# Editing a minibinder against a DUF1569 domain-containing protein

The target is a DUF1569 domain-containing protein from Bacteroidota: MESLFDPKGTQDIIERINKLQPTALSQWGKMTVGQMLEHCQGPLKVAFGEIQIKRGLMGLLFGKMAKKTLVSRRPFDHNLPTTKEFIVKHEPEFEKAKAELINSIARFSKGPSTIKNLKHPFFGHMTEKEWDTAQWKHLDHHLRQFGV

The starting design is a three-helix minibinder of 75 residues: MTKEEIKKIFYLAVKEYDLEIDPESEKLIEEYVEKAVKRIEEERKKNPDIDDEDVLAILYKQATKLIYIIYERQQ

In silico complex, binder last:
């Protein structure tokens, strides 16, 4: 199930995370697996209200269209750029980043009440279902990036 | 939307991501502007009534690909 509010969807994502090795190599892009594990925490932290991102030119011009693509049933393109606030420049400790991501996913999976504000800084208003779909798709994308 | 407006949008988008505008990036910007113009013209031939949202969707797709390619080259 393509949902973090569904136990099966959450279980799928966590089982795939648990398959990752510290030596895993990306199938596209230049992130290390540790960097990916930390990078994936960013959108969850936005949902929790723990970090802020800027709307910028891309959000002003494309935010509504980007939301439509984000919440569609289609997988993301491999060549999607990330918001600069989510770029990881250091090398995270693998086991720590993995545990932190799993904990963040478990928190989000408790339900829509974990979302501090339905208005996304970049995409604008999103329903609880759209938040759920967006988080699941983002995680699925990066897990595929690493072959899981 | 004119070719020059598209070029300005793509240029500003690349700068928003803190990417360097070097000769290779400039060449890529021009290439992706041409791709966007061509794609818009193709869509207008299929549907003369395309609206601003249709054009923005095309620009978004090309801009994100452009940013990704420049980002990858500068890492």
């Amino acid at each position: 199930m393509e949902s973090l509010f569904d136990p099966k969807g959450t279980q799928d994502i966590i089982e795939r995370i648990n398959k990752l090795q510290p030596t895993a190599l990306s199938q596209w892009g230049k992130m290390t697996v540790g960097q990916m594990l930390e990078h994936c925490q960013g959108p969850l932290k936005v949902a929790f209200g723990e970090i802020q991102i800027k709307r910028g030119l891309m959000g002003l011009l494309f935010g509504k269209m980007a939301k439509k693509t984000l919440v569609s049933r289609r997988p993301f393109d491999h060549n999607l750029p990330t918001t600069k606030e989510f770029i990881v420049k250091h090398e995270p400790e693998f086991e720590k980043a993995k545990a932190e991501l799993i904990n963040s996913i478990a928190r989000f999976s408790k339900g829509p009440s974990t979302i501090k504000n339905l208005k996304h800084p970049f995409f604008g208003h999103m329903t609880e279902k759209e938040w759920d779909t967006a988080q699941w798709k983002h995680l699925d994308h990066h897990l595929r990036q690493f072959g899981v | 939307m004119t070719k020059e407006e598209i070029k300005k949008i793509f240029y500003l988008a690349v700068k928003e991501y803190d990417l360097e505008i070097d000769p290779e990036s400039e060449k890529l910007i021009e290439e992706y502007v041409e791709k966007a113009v061509k794609r818009i013209e193709e869509e207008r031939k299929k549907n003369p009534d395309i609206d601003d949202e249709d054009v923005l969707a095309i620009l978004y797709k090309q801009a994100t690909k452009l940013i990704y390619i420049i980002y990858e080259r500068q890492q």

The site on the target has two parts. A helical stretch presents a greasy surface made of Leu57, Met58, Leu61, Phe62, Met65 and Ala66. Beside it runs a more polar loop around Pro81, with Lys30 and Lys84 also bordering the site.

The binder meets this surface with its first and third helices. Its Ile9, Ala13, Leu56, Leu59 and Tyr60 cover much of the greasy stretch, while its Thr64, Ile67 and Tyr68 reach the loop.

All structures and binding outcomes here are computational predictions, and none comes from an experiment. Each variant is made from the best design so far, called the baseline, and compared with it.

## 1. Tyr71Gln

Tyr71, near the end of the binder's third helix, only grazes the target's Ile87. With glutamine in its place, predicted affinity rises sharply, and the variant becomes the baseline.

Gln71 lies against target Pro81 and Thr82 and hydrogen-bonds to the Thr82 backbone. Elsewhere, binder Tyr17 gains contact with target Thr82 and Thr83, and binder Tyr60 with target Met65, though binder Glu53 loses its salt bridge to target Lys64. Loops often leave backbone groups free to pair, and a slim, flexible amide probably reaches this one more easily than a bulky ring can.

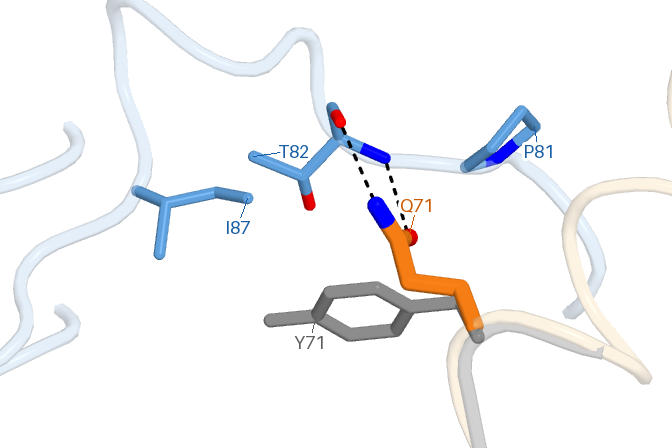
Tyr71Gln beside target Pro81, Thr82 and Ile87, with the old side chain in gray, the new one in orange and the target's residues in blue. Dashes in these pictures mark polar contacts in a single prediction; the discussion ignores those that don't recur across predictions.

## 2. Thr64Ile + Glu72Thr

In the third helix, Thr64 rests on target Pro81, and Glu72 makes a backbone hydrogen bond with target Lys30. The pair ranks worse and is set aside.

Both contacts survive, while binder Tyr60 loses a contact it has in the baseline with target Phe122. These small shifts do not clearly explain the decline.

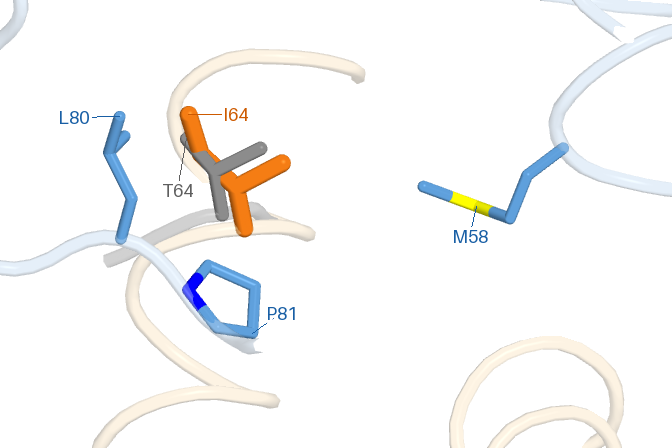
Thr64Ile with target Met58, Leu80 and Pro81.

## 3. Tyr17Trp + Glu53Trp

Tyr17, at the end of the first helix, lies across target Pro81, Thr82 and Thr83. Glu53, in the third, now forms a salt bridge with target Lys68. The variant underperforms badly in silico, so the baseline stands.

No reliable binding pose emerges. Tryptophan may be too large for the space beside the loop, and the second edit removes a charge, but their effects cannot be separated.

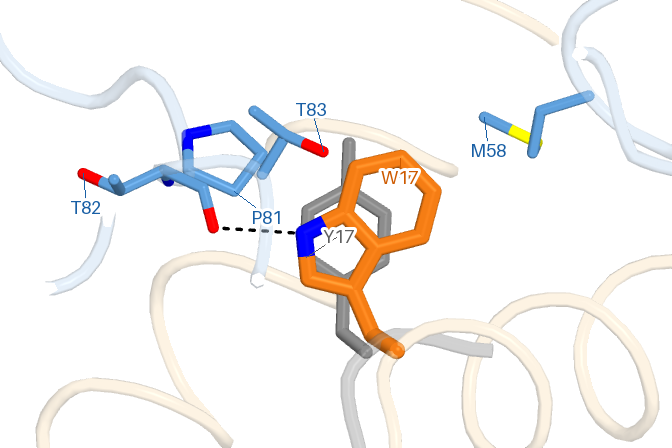
Tyr17Trp with target Met58, Pro81, Thr82 and Thr83.

## 4. Ala57Phe

The binder's Ala57, in the third helix, touches target Met65. Phenylalanine here leaves predicted affinity about level and is not kept.

The ring meets the same methionine. Binder Lys61 gains a salt bridge to target Asp77, while binder Tyr60 loses contact with target Met58. The gain and loss may cancel, or this spot may simply have room for bulk without rewarding it.

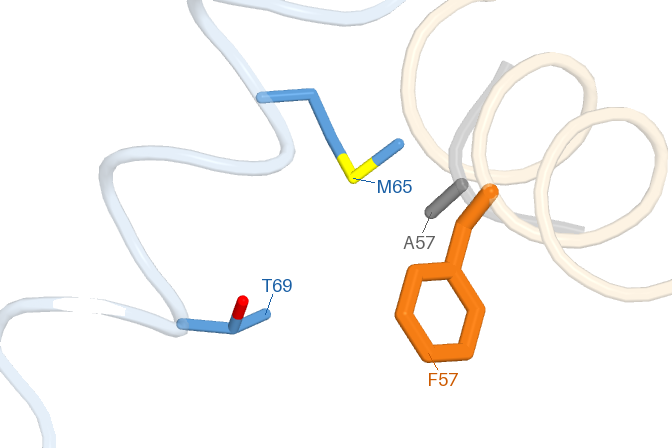
Ala57Phe near target Met65 and Thr69.

## 5. Glu20Lys

Glu20 sits in the loop after the binder's first helix and has no lasting contact with the target. Reversing its charge makes little difference to the ranking, and glutamate stays. The lysine finds no partner either, which suggests that the position faces solvent.

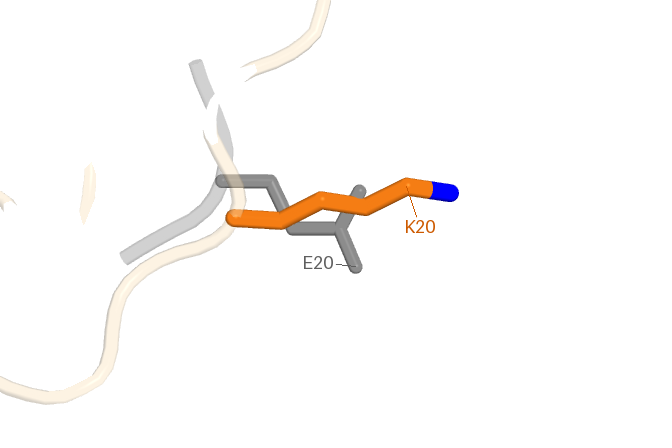
Glu20Lys, with no target residue close enough to draw.

## 6. Tyr60His + Ala63Gly

From the middle of the third helix, Tyr60 spreads over target Met58, Phe62, Met65, Ala66 and Phe122, and Ala63 touches the same Met58. Together these edits are predicted to destabilize the complex, and both are dropped.

His60 reaches only Phe62 and Met65, and Gly63 makes no consistent contact. Binder Ile9 and Ile67 also lose hold of target Leu61 and Met58, respectively. The likely cost is thinner coverage of the greasy surface, and glycine may loosen the helix as well.

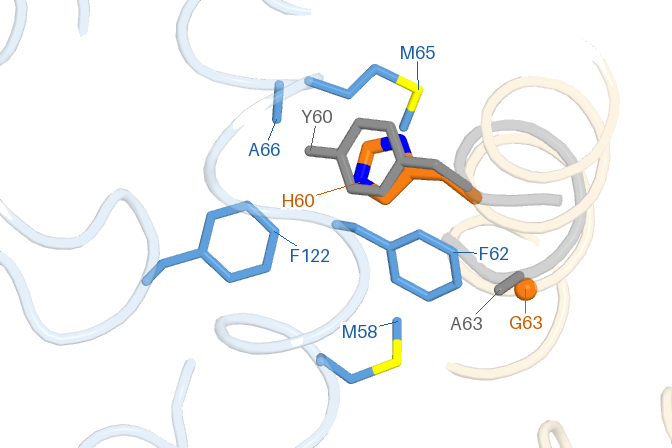
Tyr60His + Ala63Gly with target Met58, Phe62, Met65, Ala66 and Phe122.

## 7. Leu12Ile + Leu59Phe

Leu12, in the first helix, just brushes target Leu57, while Leu59, in the third, sits against target Phe62. Predicted affinity falls, leaving the baseline as it is.

Ile12 makes fuller contact with Leu57 and Phe59 stays on Phe62, but binder Glu16 and Tyr60 lose their packing against target Met58 and Phe122, respectively. The larger ring may nudge its neighbors, or the branched isoleucine may suit the helix less well.

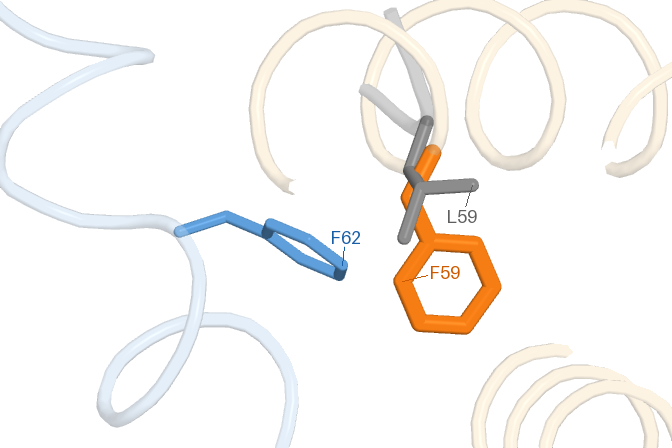
Leu59Phe next to target Phe62.

## 8. Tyr17Ile + Lys65Gly

Binder Tyr17 covers the target loop from Pro81 to Thr83, whereas binder Lys65, in the third helix, has no regular partner on the target. This variant ranks far worse and is discarded.

Its placement on the target is too uncertain to read contacts from. Isoleucine lacks the reach and flat face of tyrosine, and a glycine in mid-helix could weaken the fold, so either edit might be responsible.

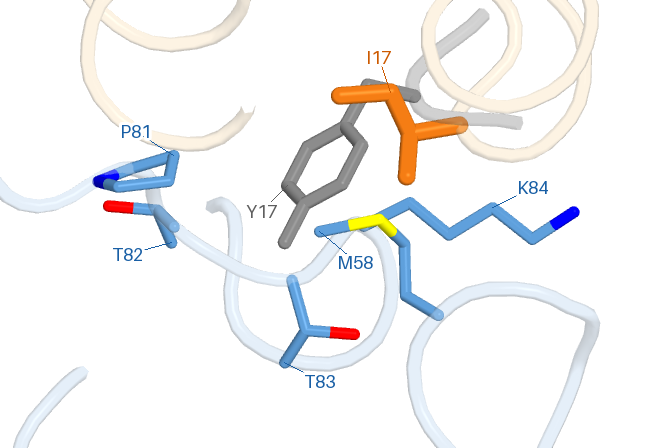
Tyr17Ile with target Met58, Pro81, Thr82, Thr83 and Lys84.

## 9. Ala13Gln + Asp18Pro

Ala13, in the first helix, touches target Met58, and Asp18, in the following loop, forms a salt bridge with target Lys84. The result is a steep fall in predicted affinity, and neither edit is kept.

The modelled complex has no dependable arrangement. Plausibly, glutamine brings a polar group onto a greasy surface, while proline removes the negative charge and restricts the backbone where it leaves the helix.

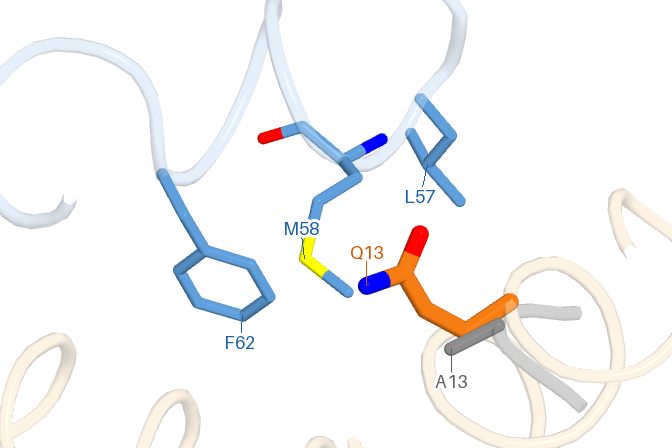
Ala13Gln with target Leu57, Met58 and Phe62.

## 10. Glu16Leu + Tyr68Asn

Glu16, in the first helix, nestles against target Gly56, Leu57 and Met58 and hydrogen-bonds to the backbone of the last two. Tyr68, in the third, lies along target Asn79, Leu80 and Pro81. The baseline outperforms this variant by a wide margin in silico and is retained.

There is no trustworthy pose to inspect. Glutamate appears to cap the start of a target helix by accepting hydrogen bonds from exposed backbone amides, which leucine cannot do. Asparagine would also offer the loop much less surface than tyrosine.

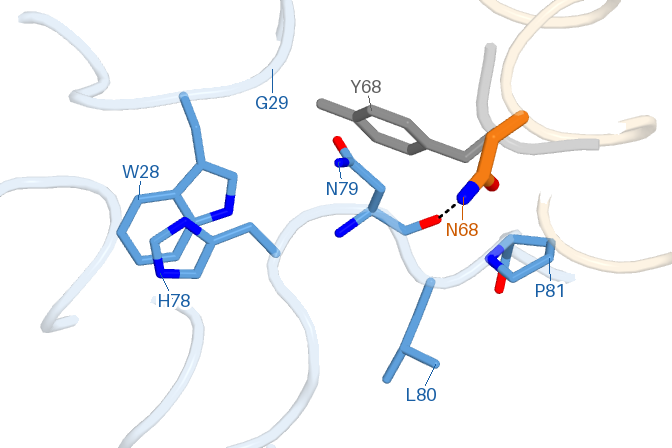
Tyr68Asn with target Trp28, Gly29 and His78 through Pro81.

## 11. Leu12Ala + Glu53Asp

Binder Leu12 makes only glancing contact with target Leu57, and binder Glu53 pairs with target Lys68. Shortening both gives about the same rank, so the baseline is unchanged.

Ala12 still skims Leu57, and Asp53 keeps the salt bridge. The extra length of the original side chains seems to contribute little in this design.

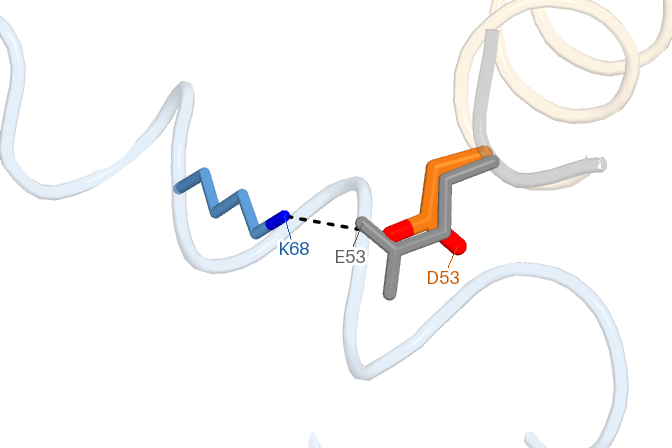
Glu53Asp beside target Lys68.

## 12. Leu56Phe + Arg73Ala

Both positions are in the third helix, where Leu56 leans on target Phe62 and Arg73 makes no persistent target contact. The variant underperforms in silico and goes no further.

Phe56 still meets Phe62, and Ala73 remains off the interface, so the contacts leave the result unexplained. A ring may fit less comfortably than leucine, but that edit is not tested alone.

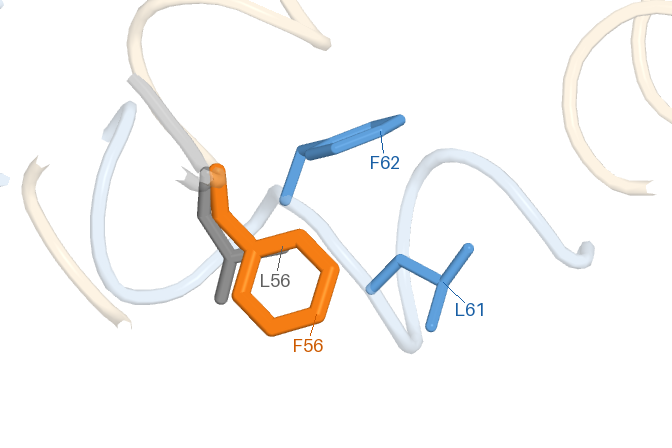
Leu56Phe with target Leu61 and Phe62.

## 13. Tyr17Lys + Glu72Asp

The ring of binder Tyr17 rests on target Pro81, Thr82 and Thr83, and binder Glu72 has its backbone hydrogen bond with target Lys30. These edits are predicted to destabilize the complex greatly, and are not carried forward.

Lys17 hardly reaches target Thr82, Thr83 and Lys84. Binder Gln71 loses contact with target Pro81, and binder Tyr60 with target Met58. Asp72 keeps the hydrogen bond and adds a salt bridge to Lys30, yet that does not rescue the variant.

Tryptophan, isoleucine and lysine at position 17 have now each accompanied a large decline. Every one came with a second edit, but the pattern suggests that tyrosine fits this loop particularly well.

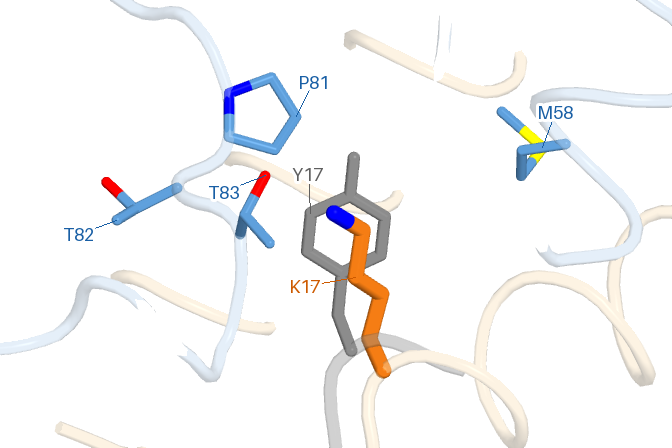
Tyr17Lys with target Met58, Pro81, Thr82 and Thr83.

## 14. Ile67Leu + Glu72Gln

Ile67, in the third helix, spans the two parts of the site by touching target Met58 and Pro81. Binder Glu72 makes the backbone hydrogen bond with target Lys30. The pair ranks better and becomes the new baseline.

Leu67 and Gln72 keep the same partners, so no new contact accounts for the gain. Leucine generally favors helices more than isoleucine does and may fill the gap more neatly, though the credit could belong to either edit.

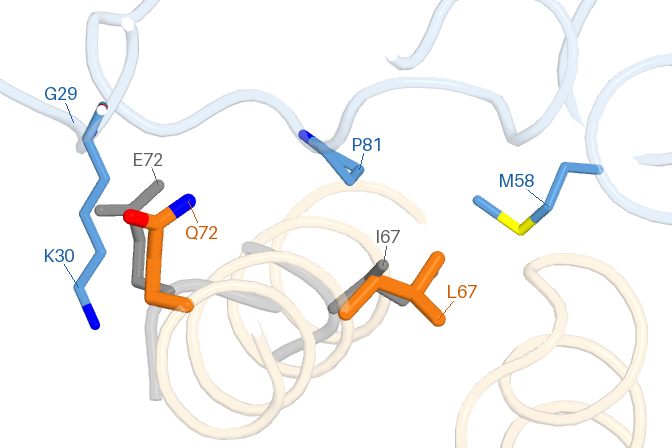
Ile67Leu + Glu72Gln with target Gly29, Lys30, Met58 and Pro81.

## 15. Ala13Ile + Ala63Val

These two alanines, in the first and third helices, each touch target Met58. Predicted affinity rises when both are enlarged, and the edits join the baseline.

Ile13 now reaches target Leu57 as well as Met58, and Val63 adds target Phe62. Some packing is lost: binder Glu16 on Met58, binder Tyr60 on target Phe122, and binder Tyr68 on target Pro81. The larger nonpolar side chains probably more than compensate by filling space around the methionine. The earlier variant with glutamine at position 13 hints that added bulk there needs to be hydrophobic.

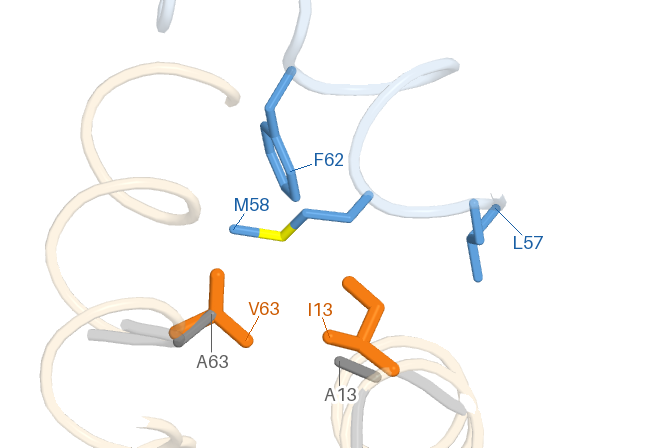
Ala13Ile + Ala63Val with target Leu57, Met58 and Phe62.

## 16. Lys3Arg + Glu30Asp

Neither the binder's Lys3, in the first helix, nor its Glu30, in the second, keeps up any contact with the target. The ranking hardly moves, and the baseline stays. Both replacements preserve charge and remain off the interface, which is probably why they matter so little.

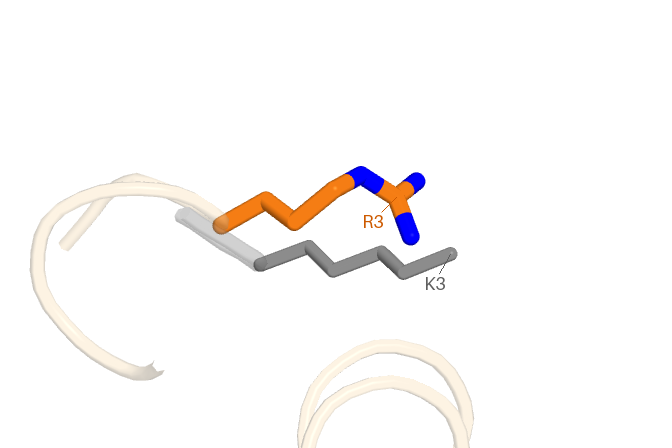
Lys3Arg, with no target residue near enough to show.

## 17. Leu12Ala + Asp18Tyr

In the current baseline, binder Leu12 sits against target Leu57, and binder Asp18 both touches target Lys84 and pairs with its charge. This combination ranks worse and is left behind.

Tyr18 still lies against Lys84 but cannot form the salt bridge, and Ala12 only grazes Leu57. Binder Ala57 loses target Met65, while binder Tyr60 trades target Ala66 for Phe122. The missing charge pair is a likely cause. However, Leu12Ala, tolerated in variant 11, now removes a fuller contact and could share the blame.

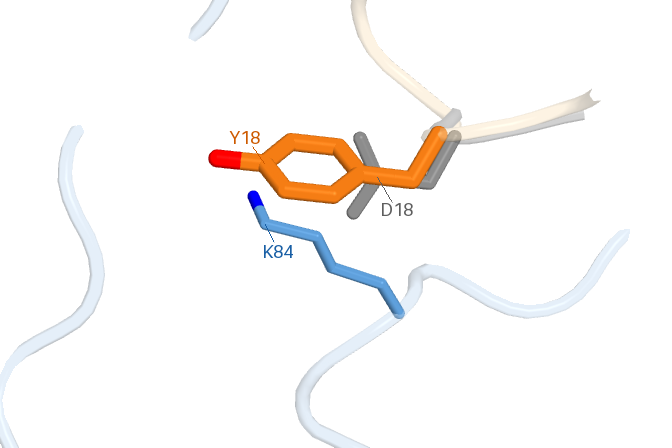
Asp18Tyr beside target Lys84.

## 18. Glu20Lys

This charge reversal returns on the updated baseline, where the binder's loop residue Glu20 still has no stable target partner. Predicted affinity is again essentially unchanged, and the edit is not adopted. Lys20 also stays clear of the target, supporting the idea that charge matters little at this position.

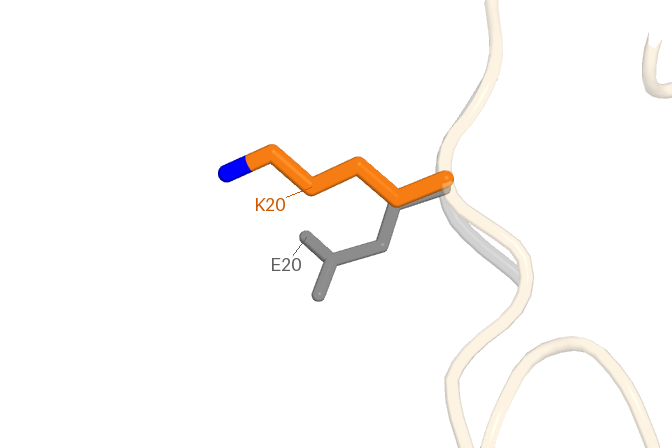
Glu20Lys, with no target residue within drawing range.

## 19. Ile9Thr + Leu12Val

On the first helix, Ile9 contacts target Leu61 and Leu12 contacts target Leu57. The variant performs on a par with the baseline in silico and does not replace it.

Thr9 switches to Leu57, which Val12 also touches. This end of the interface seems able to rearrange around somewhat smaller side chains.

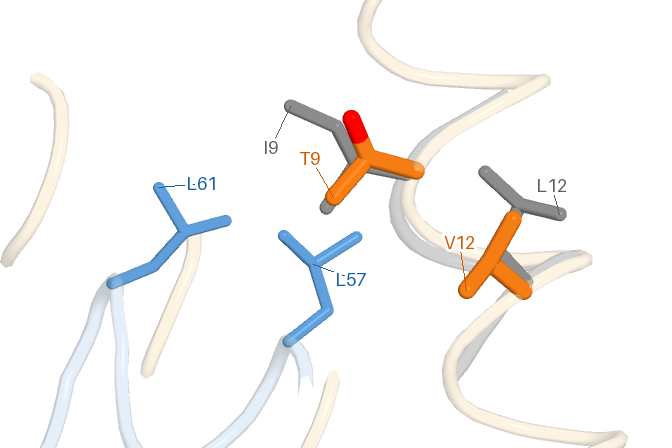
Ile9Thr + Leu12Val with target Leu57 and Leu61.

## The final design

The best design overall is variant 15, which carries Ala13Ile + Ala63Val + Ile67Leu + Tyr71Gln + Glu72Gln. It ranks far better than the starting design, and its interface is predicted with confidence.

Its sequence is: MTKEEIKKIFYLIVKEYDLEIDPESEKLIEEYVEKAVKRIEEERKKNPDIDDEDVLAILYKQVTKLLYIIQQRQQ

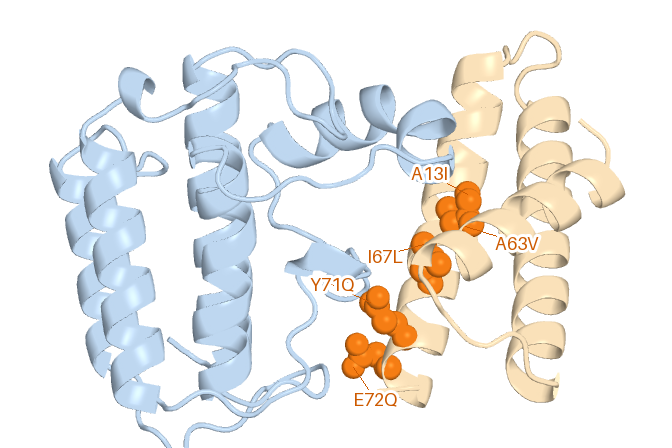
The whole final complex, with the target in pale blue, the binder in pale orange and the side chains that differ from the start as orange spheres.

## What this target wants from a binder

On the target's greasy stretch, the predictions favor close hydrophobic coverage of Leu57, Met58 and Phe62. The binder supplies it with aliphatic side chains at positions 13, 56, 59, 63 and 67, together with the broad ring of Tyr60.

Along the target loop, they favor glutamine at binder position 71, hydrogen-bonded to the backbone of target Thr82. This is the one edit that gives a large predicted gain on its own. Binder Tyr17 and Tyr68 add flat surfaces against the same loop. Two acidic binder residues also appear worth keeping: Glu16 for the backbone of target Leu57 and Met58, and Asp18 for target Lys84.

The evidence on what to avoid comes from paired edits and is less certain. The predictions disfavor variants that replace binder Tyr17, remove either of those acids, shrink Tyr60 or Tyr68, put glycine in the third helix, or swap the leucines at 56 or 59 for phenylalanine. Binder positions 3, 20 and 30 lie off the interface, and the edits tried there leave predicted affinity about where it was.